Binder swaps in a 68-residue minibinder against RpoD

The target was the RNA polymerase sigma factor RpoD from Enterobacteriaceae.

Target sequence: MPKQFDYLVNSMRSMMDRVRTQERIIMKLCVEQCKMPKKNFITLFTGNETSETWFNAAVAMNKPWSEKLLEVKEDVQRGLQKLQQIEEETGLTIEQVKDINRRMSIGEAKARRAKKEMVEANLRLLSLSPRNTPTAVCSSST

Starting binder sequence: SNDARVIAEVQNFAYLFGPKEDEADNEELKEKTIEEVIEFAYEIGKDYGVSEEVIKEAIEYGVDLILN

Here is the predicted structure of the unmutated complex.
């Protein structure tokens, strides 16, 4: 296996972990503390991770949890600024980091499925012929 | 595209509400989160008007994130 590939994969995982950490902080403020519904958060936040646009839209929804969001505005803004810092340091947008990571995960999942299918096919071939069972108290498993 | 949007939203759902690294051994949390991912994917897939094939693809990748 090429070492450059492993380095690139680990570097992407590290970038995703940094992004994930900040997004979870923002999520906890809105969803856990303010009781914003998970669906509303994901649908508004996705694609707008470094902008206040989704937050302002959530406040404007006039729901029981909307006014509570104002209590966490400064903390959310700090989280958004950290996501912006990640974009500046990496030269990639949050969307680009997620897209690359998704493409890598798709390739890994396809490789796992292909290996699983090959192993299962070999096991079926091995099971076509019954094995002779030894005559003894200790038996081989089939 | 709407297909890409559904995949991104389901992935984000799995990332944010899935088990943390210190919760990796919590099978009940994994199973509950998988159920939530499936429900969310069908709900937003219907809202965006994507095919069932795309919904299943989004679920597969989201579930992979929870199990790995």
């Amino acid at each position: 296996m090429p070492k450059q590939f492993d380095y690139l994969v680990n570097s992407m995982r590290s970038m995703m972990d940094r992004v994930r950490t900040q997004e979870r902080i923002i999520m906890k403020l809105c969803v856990e503390q303010c009781k914003m519904p998970k669906k509303n958060f994901i649908t508004l936040f996705t694609g707008n991770e470094t902008s206040e646009t989704w937050f302002n839209a959530a406040v404007a929804m006039n729901k029981p949890w909307s006014e509570k969001l104002l209590e966490v505005k400064e903390d959310v803004q700090r989280g958004l600024q950290k996501l912006q810092q990640i974009e500046e340091e990496t030269g990639l947008t949050i969307e680009q980091v997620k897209d690359i990571n998704r493409r890598m995960s798709i390739g890994e999942a396809k490789a796992r499925r292909a290996k699983k299918e090959m192993v299962e096919a070999n096991l079926r071939l091995l099971s076509l012929s019954p094995r002779n069972t030894p005559t003894a108290v200790c038996s081989s498993s089939t | 595209s709407n297909d890409a949007r559904v995949i991104a939203e389901v992935q984000n759902f799995a990332y944010l509400f899935g088990p943390k690294e210190d919760e990796a051994d919590n099978e009940e949390l994994k199973e509950k989160t998988i159920e939530e991912v499936i429900e969310f994917a069908y709900e937003i897939g219907k809202d965006y008007g994507v095919s069932e094939e795309v919904i299943k693809e989004a679920i597969e990748y989201g579930v992979d994130l929870i199990l790995n």

All structures and binding effects described here were computed, and experiments might show something different.

(1) According to the prediction, the binder carrying p.Glu9His bound about as well as its parent, the starting design. In the binder's first helix, His9 lay against target Ile42, Thr43 and Thr46 as glutamate had, but lacked the hydrogen bond to Thr43. The pose shifted and binder Arg5 lost its contacts, perhaps offset by new packing against target Arg102 and Ala109. The swap was not kept.

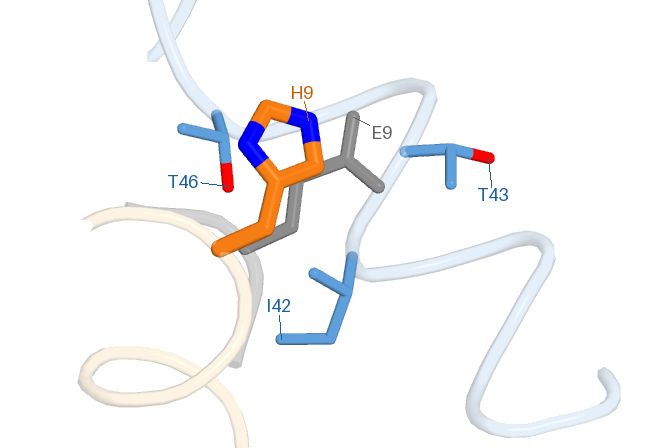
The p.Glu9His swap, with the old side chain gray, the new one orange and target Ile42, Thr43 and Thr46 blue. Each close-up shows one of several predicted models, with close polar atoms joined by dashes; the description keeps to bonds found in a majority of the models.

(2) With p.Tyr15Trp and p.Phe40Tyr, predicted binding stayed about level. Binder Trp15 exchanged a hydrogen bond to target Asn101 for one to Glu23 and added packing against Lys98. In the binder's second helix, Tyr40 covered target Lys39 and Ile42 as phenylalanine had. Both swaps preserved aromatic character, and neither was kept.

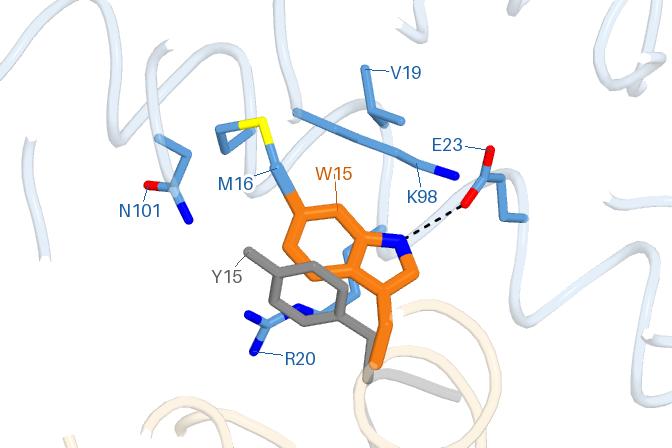
The p.Tyr15Trp swap among target Met16, Arg20, Glu23, Lys98 and Asn101.

(3) The variant with p.Phe17Trp and p.Glu36Val showed far poorer computed binding and was discarded. In the parent, binder Phe17 rested against target Met27, Lys38 and Ile42, while binder Glu36 formed a salt bridge with that lysine. The variant could not be placed reliably, so crowding by the larger ring and loss of the charge pair remained only possible explanations.

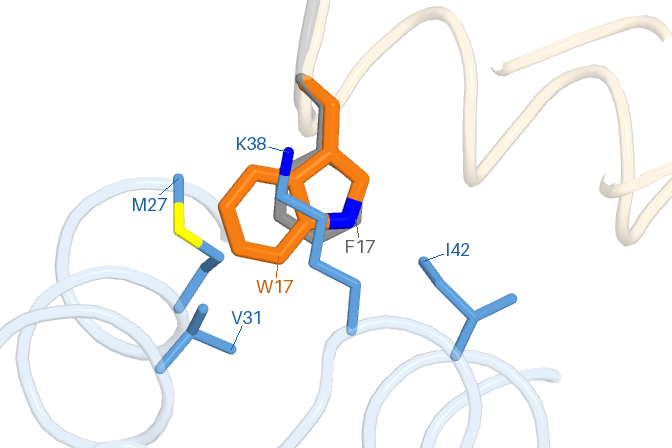
The p.Phe17Trp swap laid onto the parent's pose, with target Met27, Val31, Lys38 and Ile42.

(4) The binder with p.Glu9Ile and p.Phe40Trp lost much of its predicted affinity, and the parent stood. Ile9 still touched target Ile42 and Thr46 but no longer engaged Thr43. Trp40 retained phenylalanine's partners, yet packing disappeared between binder Phe13 and target Lys38, and between binder Arg5 and target Thr46. Either the branched isoleucine or the bulky indole may have disturbed the fit.

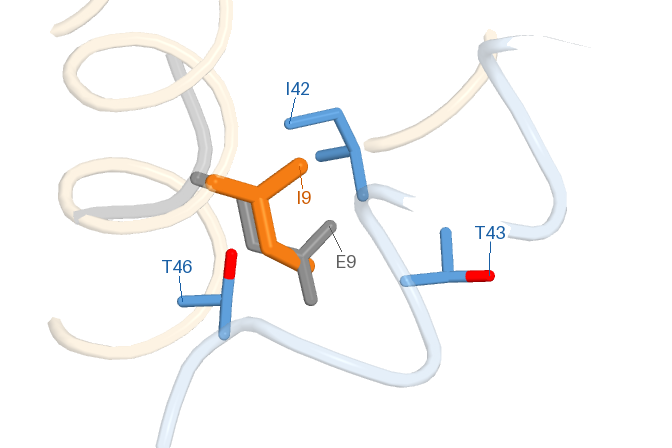
The p.Glu9Ile swap beside target Ile42, Thr43 and Thr46.

(5) As modelled, the variant with p.Glu9Tyr and p.Tyr61Leu bound much like the parent and did not replace it. Tyr9 spanned target Ile42, Thr43 and Thr46 without glutamate's hydrogen bond, and binder Arg5 disengaged. In the binder's third helix, Leu61 gave up tyrosine's contact with target Ile106. These losses were either cheap or balanced by the new ring at position 9.

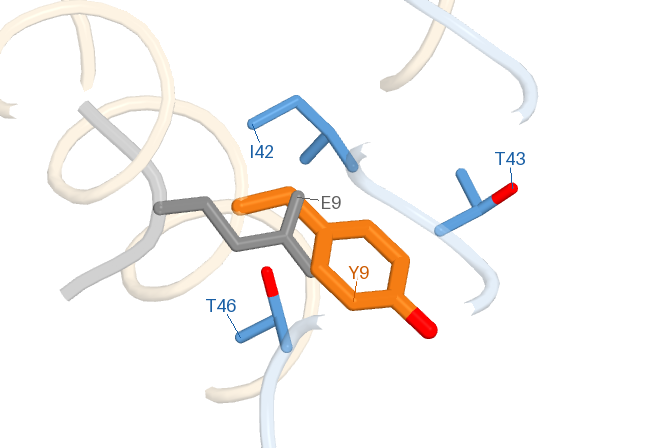
The p.Glu9Tyr swap beside target Ile42, Thr43 and Thr46.

(6) With p.Ile7Glu and p.Asn12Arg, predicted binding went down, and both swaps were dropped. Glu7 lost isoleucine's packing against target Arg102, and the pose moved. Binder Asn12 had hydrogen-bonded to target Thr46 and Lys98. Arginine instead lay along target Ile42 and Thr46 and paired with Glu49, but brought a positive charge close to Lys98, which may have outweighed the new salt bridge.

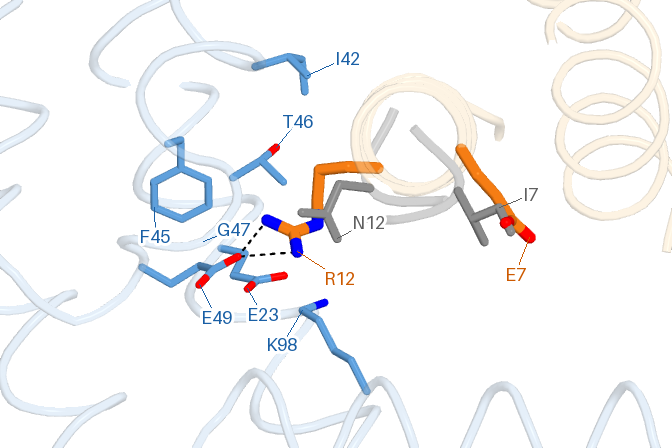
The p.Asn12Arg and p.Ile7Glu swaps, with target residues including Ile42, Thr46, Glu49 and Lys98.

(7) The variant with p.Glu9Gln and p.Phe17Gln showed much weaker modelled binding and was rejected. Gln9 preserved the packing but not the hydrogen bond to target Thr43, and binder Arg5 again let go. Gln17 hydrogen-bonded to target Lys38 but lost Ile42. Similar losses at binder positions 5 and 9 had been tolerated in round 1, so the polar amide replacing a hydrophobic ring was the likelier cause.

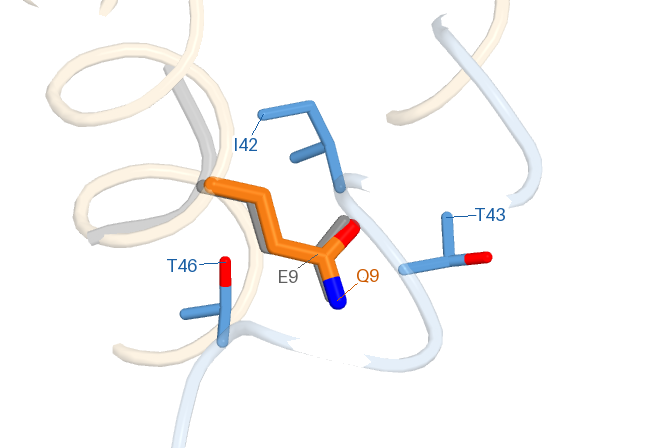
The p.Glu9Gln swap beside target Ile42, Thr43 and Thr46.

(8) The binder with p.Glu9Asp and p.Phe17Trp lost predicted affinity and was set aside. The shorter Asp9 reached target Ile42 but neither Thr43 nor Thr46. Trp17 retained phenylalanine's partners and added target Val31. The indole could thus be accommodated, although its effect could not be separated from that of shortening residue 9.

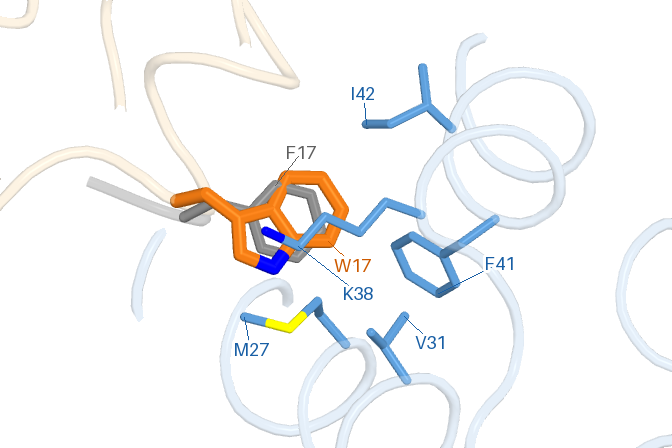
The p.Phe17Trp swap among target Met27, Val31, Lys38, Phe41 and Ile42.

(9) According to the prediction, the variant with p.Arg5Leu and p.Glu9Tyr bound better, and it became the parent. Leu5 made no lasting contact, giving up arginine's hydrogen bonds to the backbone of target Thr43 and Thr46, while binder Tyr9 covered both threonines and Ile42. A shift in pose brought binder Ala8, Glu60 and Tyr61 against target Arg102, Arg113 and Ala109, respectively. This reseating may have helped, but neither swap had been tested alone, and Tyr9 had brought no net gain alongside Leu61.

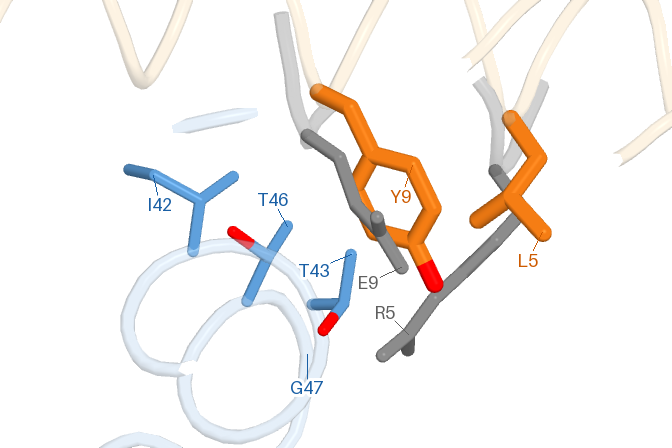
The p.Glu9Tyr and p.Arg5Leu swaps, with target Ile42, Thr43, Thr46 and Gly47.

(10) With p.Glu43Asp, computed binding held roughly steady, and the parent was retained. Both acids lay against target Lys39 and formed a salt bridge with it, suggesting that the flexible lysine could accommodate either length.

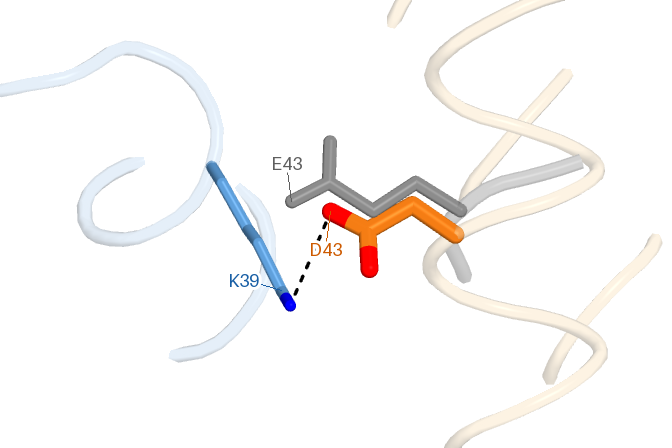
The p.Glu43Asp swap beside target Lys39.

(11) The p.Asn12Asp variant showed better predicted binding and was carried forward as the parent. Asn12 had touched target Ile42 and hydrogen-bonded to Thr46 and Lys98. Aspartate, nearly the same size, kept the Thr46 bond and formed salt bridges with target Arg20, Lys98 and Arg102. Attraction to this basic cluster apparently outweighed repulsion from nearby target Glu49. Binder Leu16 and Ile44 also gained packing against target Arg24 and Thr43, respectively.

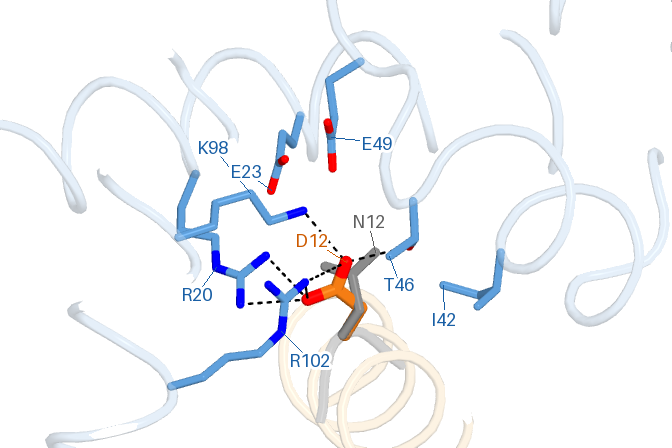
The p.Asn12Asp swap among target Arg20, Thr46, Glu49, Lys98 and Arg102.

(12) The p.Lys20Asp binder roughly kept its predicted affinity and was not adopted. Lys20, in a binder loop, had leaned on target Arg24 near the like-charged Lys28. Aspartate removed that repulsion and paired with Arg24, while binder Ile44 lost touch with target Thr43. The contacts did not clearly explain why better charge matching brought no gain.

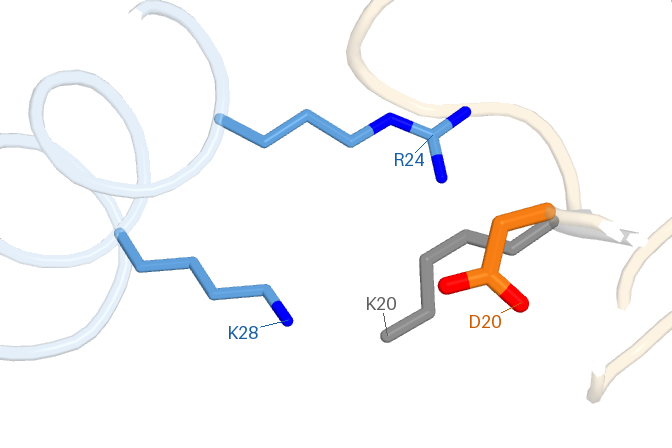
The p.Lys20Asp swap beside target Arg24 and Lys28.

(13) As modelled, the variant with p.Tyr9Met and p.Phe17Met bound about as well as the parent, which was retained. Met9 touched the same target residues as tyrosine, and Met17 held target Met27, Lys38 and Ile42 while losing Val31. Long, flexible hydrophobic side chains seemed able to stand in for both rings.

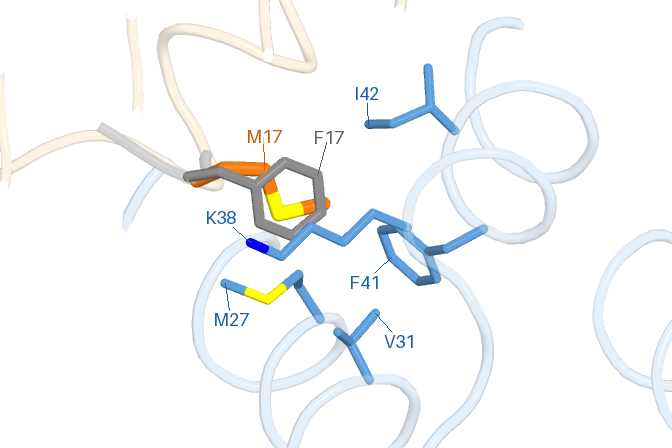
The p.Phe17Met swap among target Met27, Val31, Lys38, Phe41 and Ile42.

(14) With p.Ile44Asp and p.Glu60Leu, predicted binding fell, and neither swap was kept. Asp44 only grazed target Thr43, where isoleucine had packed. Leu60 lost glutamate's salt bridge to target Arg113 and scarcely reached that residue. Adding charge at a packing site, removing it from an ion pair, or both could have been responsible.

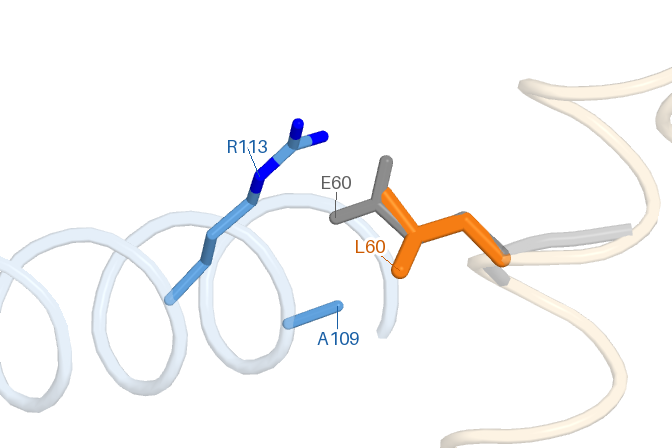
The p.Glu60Leu swap beside target Ala109 and Arg113.

(15) The variant with p.Phe40Leu and p.Asp64Gly showed far poorer computed binding and was discarded. Leu40 still met target Lys39 but no longer Ile42. Gly64 lost aspartate's packing against target Ala109 and Arg112, along with the salt bridge to the latter. Binder Ala8, Tyr61 and Asn68 also shed contacts. Glycine may have loosened the third helix, although the missing ring could equally have mattered.

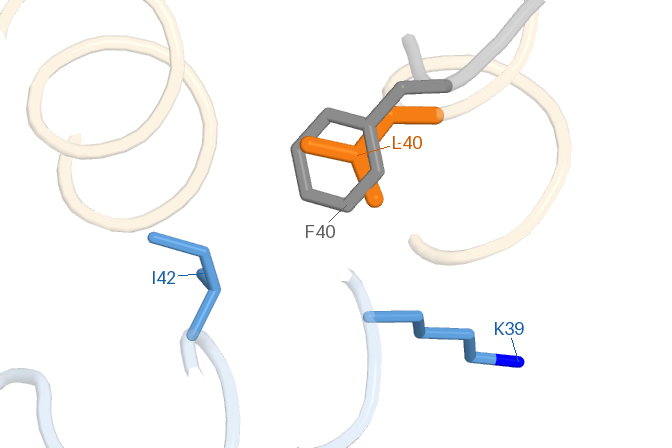
The p.Phe40Leu swap beside target Lys39 and Ile42.

(16) The binder with p.Tyr9Arg and p.Glu60Met lost predicted affinity, and the parent stood. Arg9 retained only target Thr46 among tyrosine's partners and placed a positive charge near target Arg102. Met60 touched target Arg113 but could not form glutamate's salt bridge. Binder Asp12 also lost its bonds to target Thr46 and Lys98, and new contacts from binder Gln11 and Tyr15 evidently did not compensate.

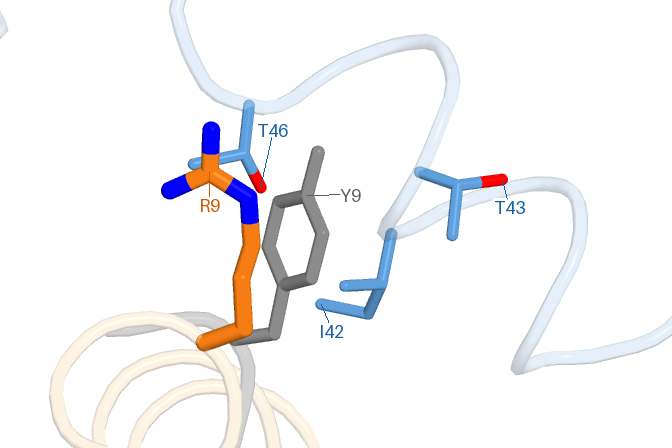
The p.Tyr9Arg swap beside target Ile42, Thr43 and Thr46.

The best design was that of round 11, which combined p.Arg5Leu, p.Glu9Tyr and p.Asn12Asp. Its interface was modelled with confidence, and it was predicted to bind far better than the starting design.

Final binder sequence: SNDALVIAYVQDFAYLFGPKEDEADNEELKEKTIEEVIEFAYEIGKDYGVSEEVIKEAIEYGVDLILN

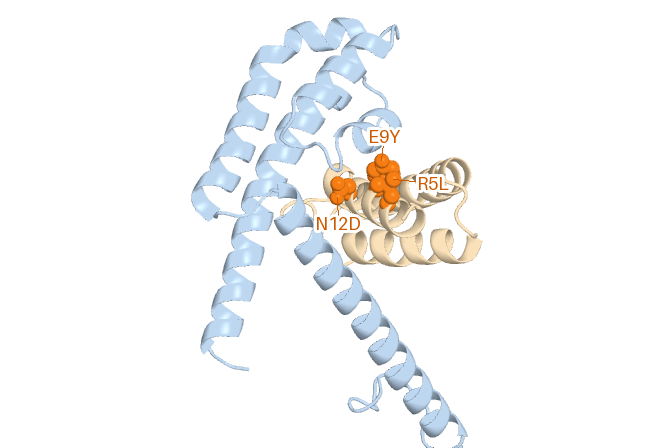
The whole final complex, with the target pale blue, the binder pale orange and the side chains that differ from the start as orange spheres.

Overall, the predictions favored a binder that covered the target surface around Ile42 with hydrophobic side chains and met the surrounding basic residues with acids. The clearest single gain came from binder Asp12, facing target Arg20, Lys98 and Arg102. Further salt bridges joined binder Glu36 to target Lys38, binder Glu43 and Asp47 to target Lys39, and binder Glu60 and Asp64 to target Arg113 and Arg112, respectively. An extra acid at binder loop position 20 added nothing evident.

For packing, the predictions favored binder Tyr9, in combination with Leu5, and phenylalanine at positions 17 and 40, supported by Phe13, Tyr15, Leu16, Ile44 and Tyr61. Methionine at 9 and 17 and tyrosine at 40 were tolerated. The binder changes to avoid were inferred only from paired swaps and so remained tentative: arginine at 9 or 12, aspartate or isoleucine at 9, glutamine or tryptophan at 17, leucine or tryptophan at 40, acids at 7 or 44, and removal of the acids at 36, 60 or 64.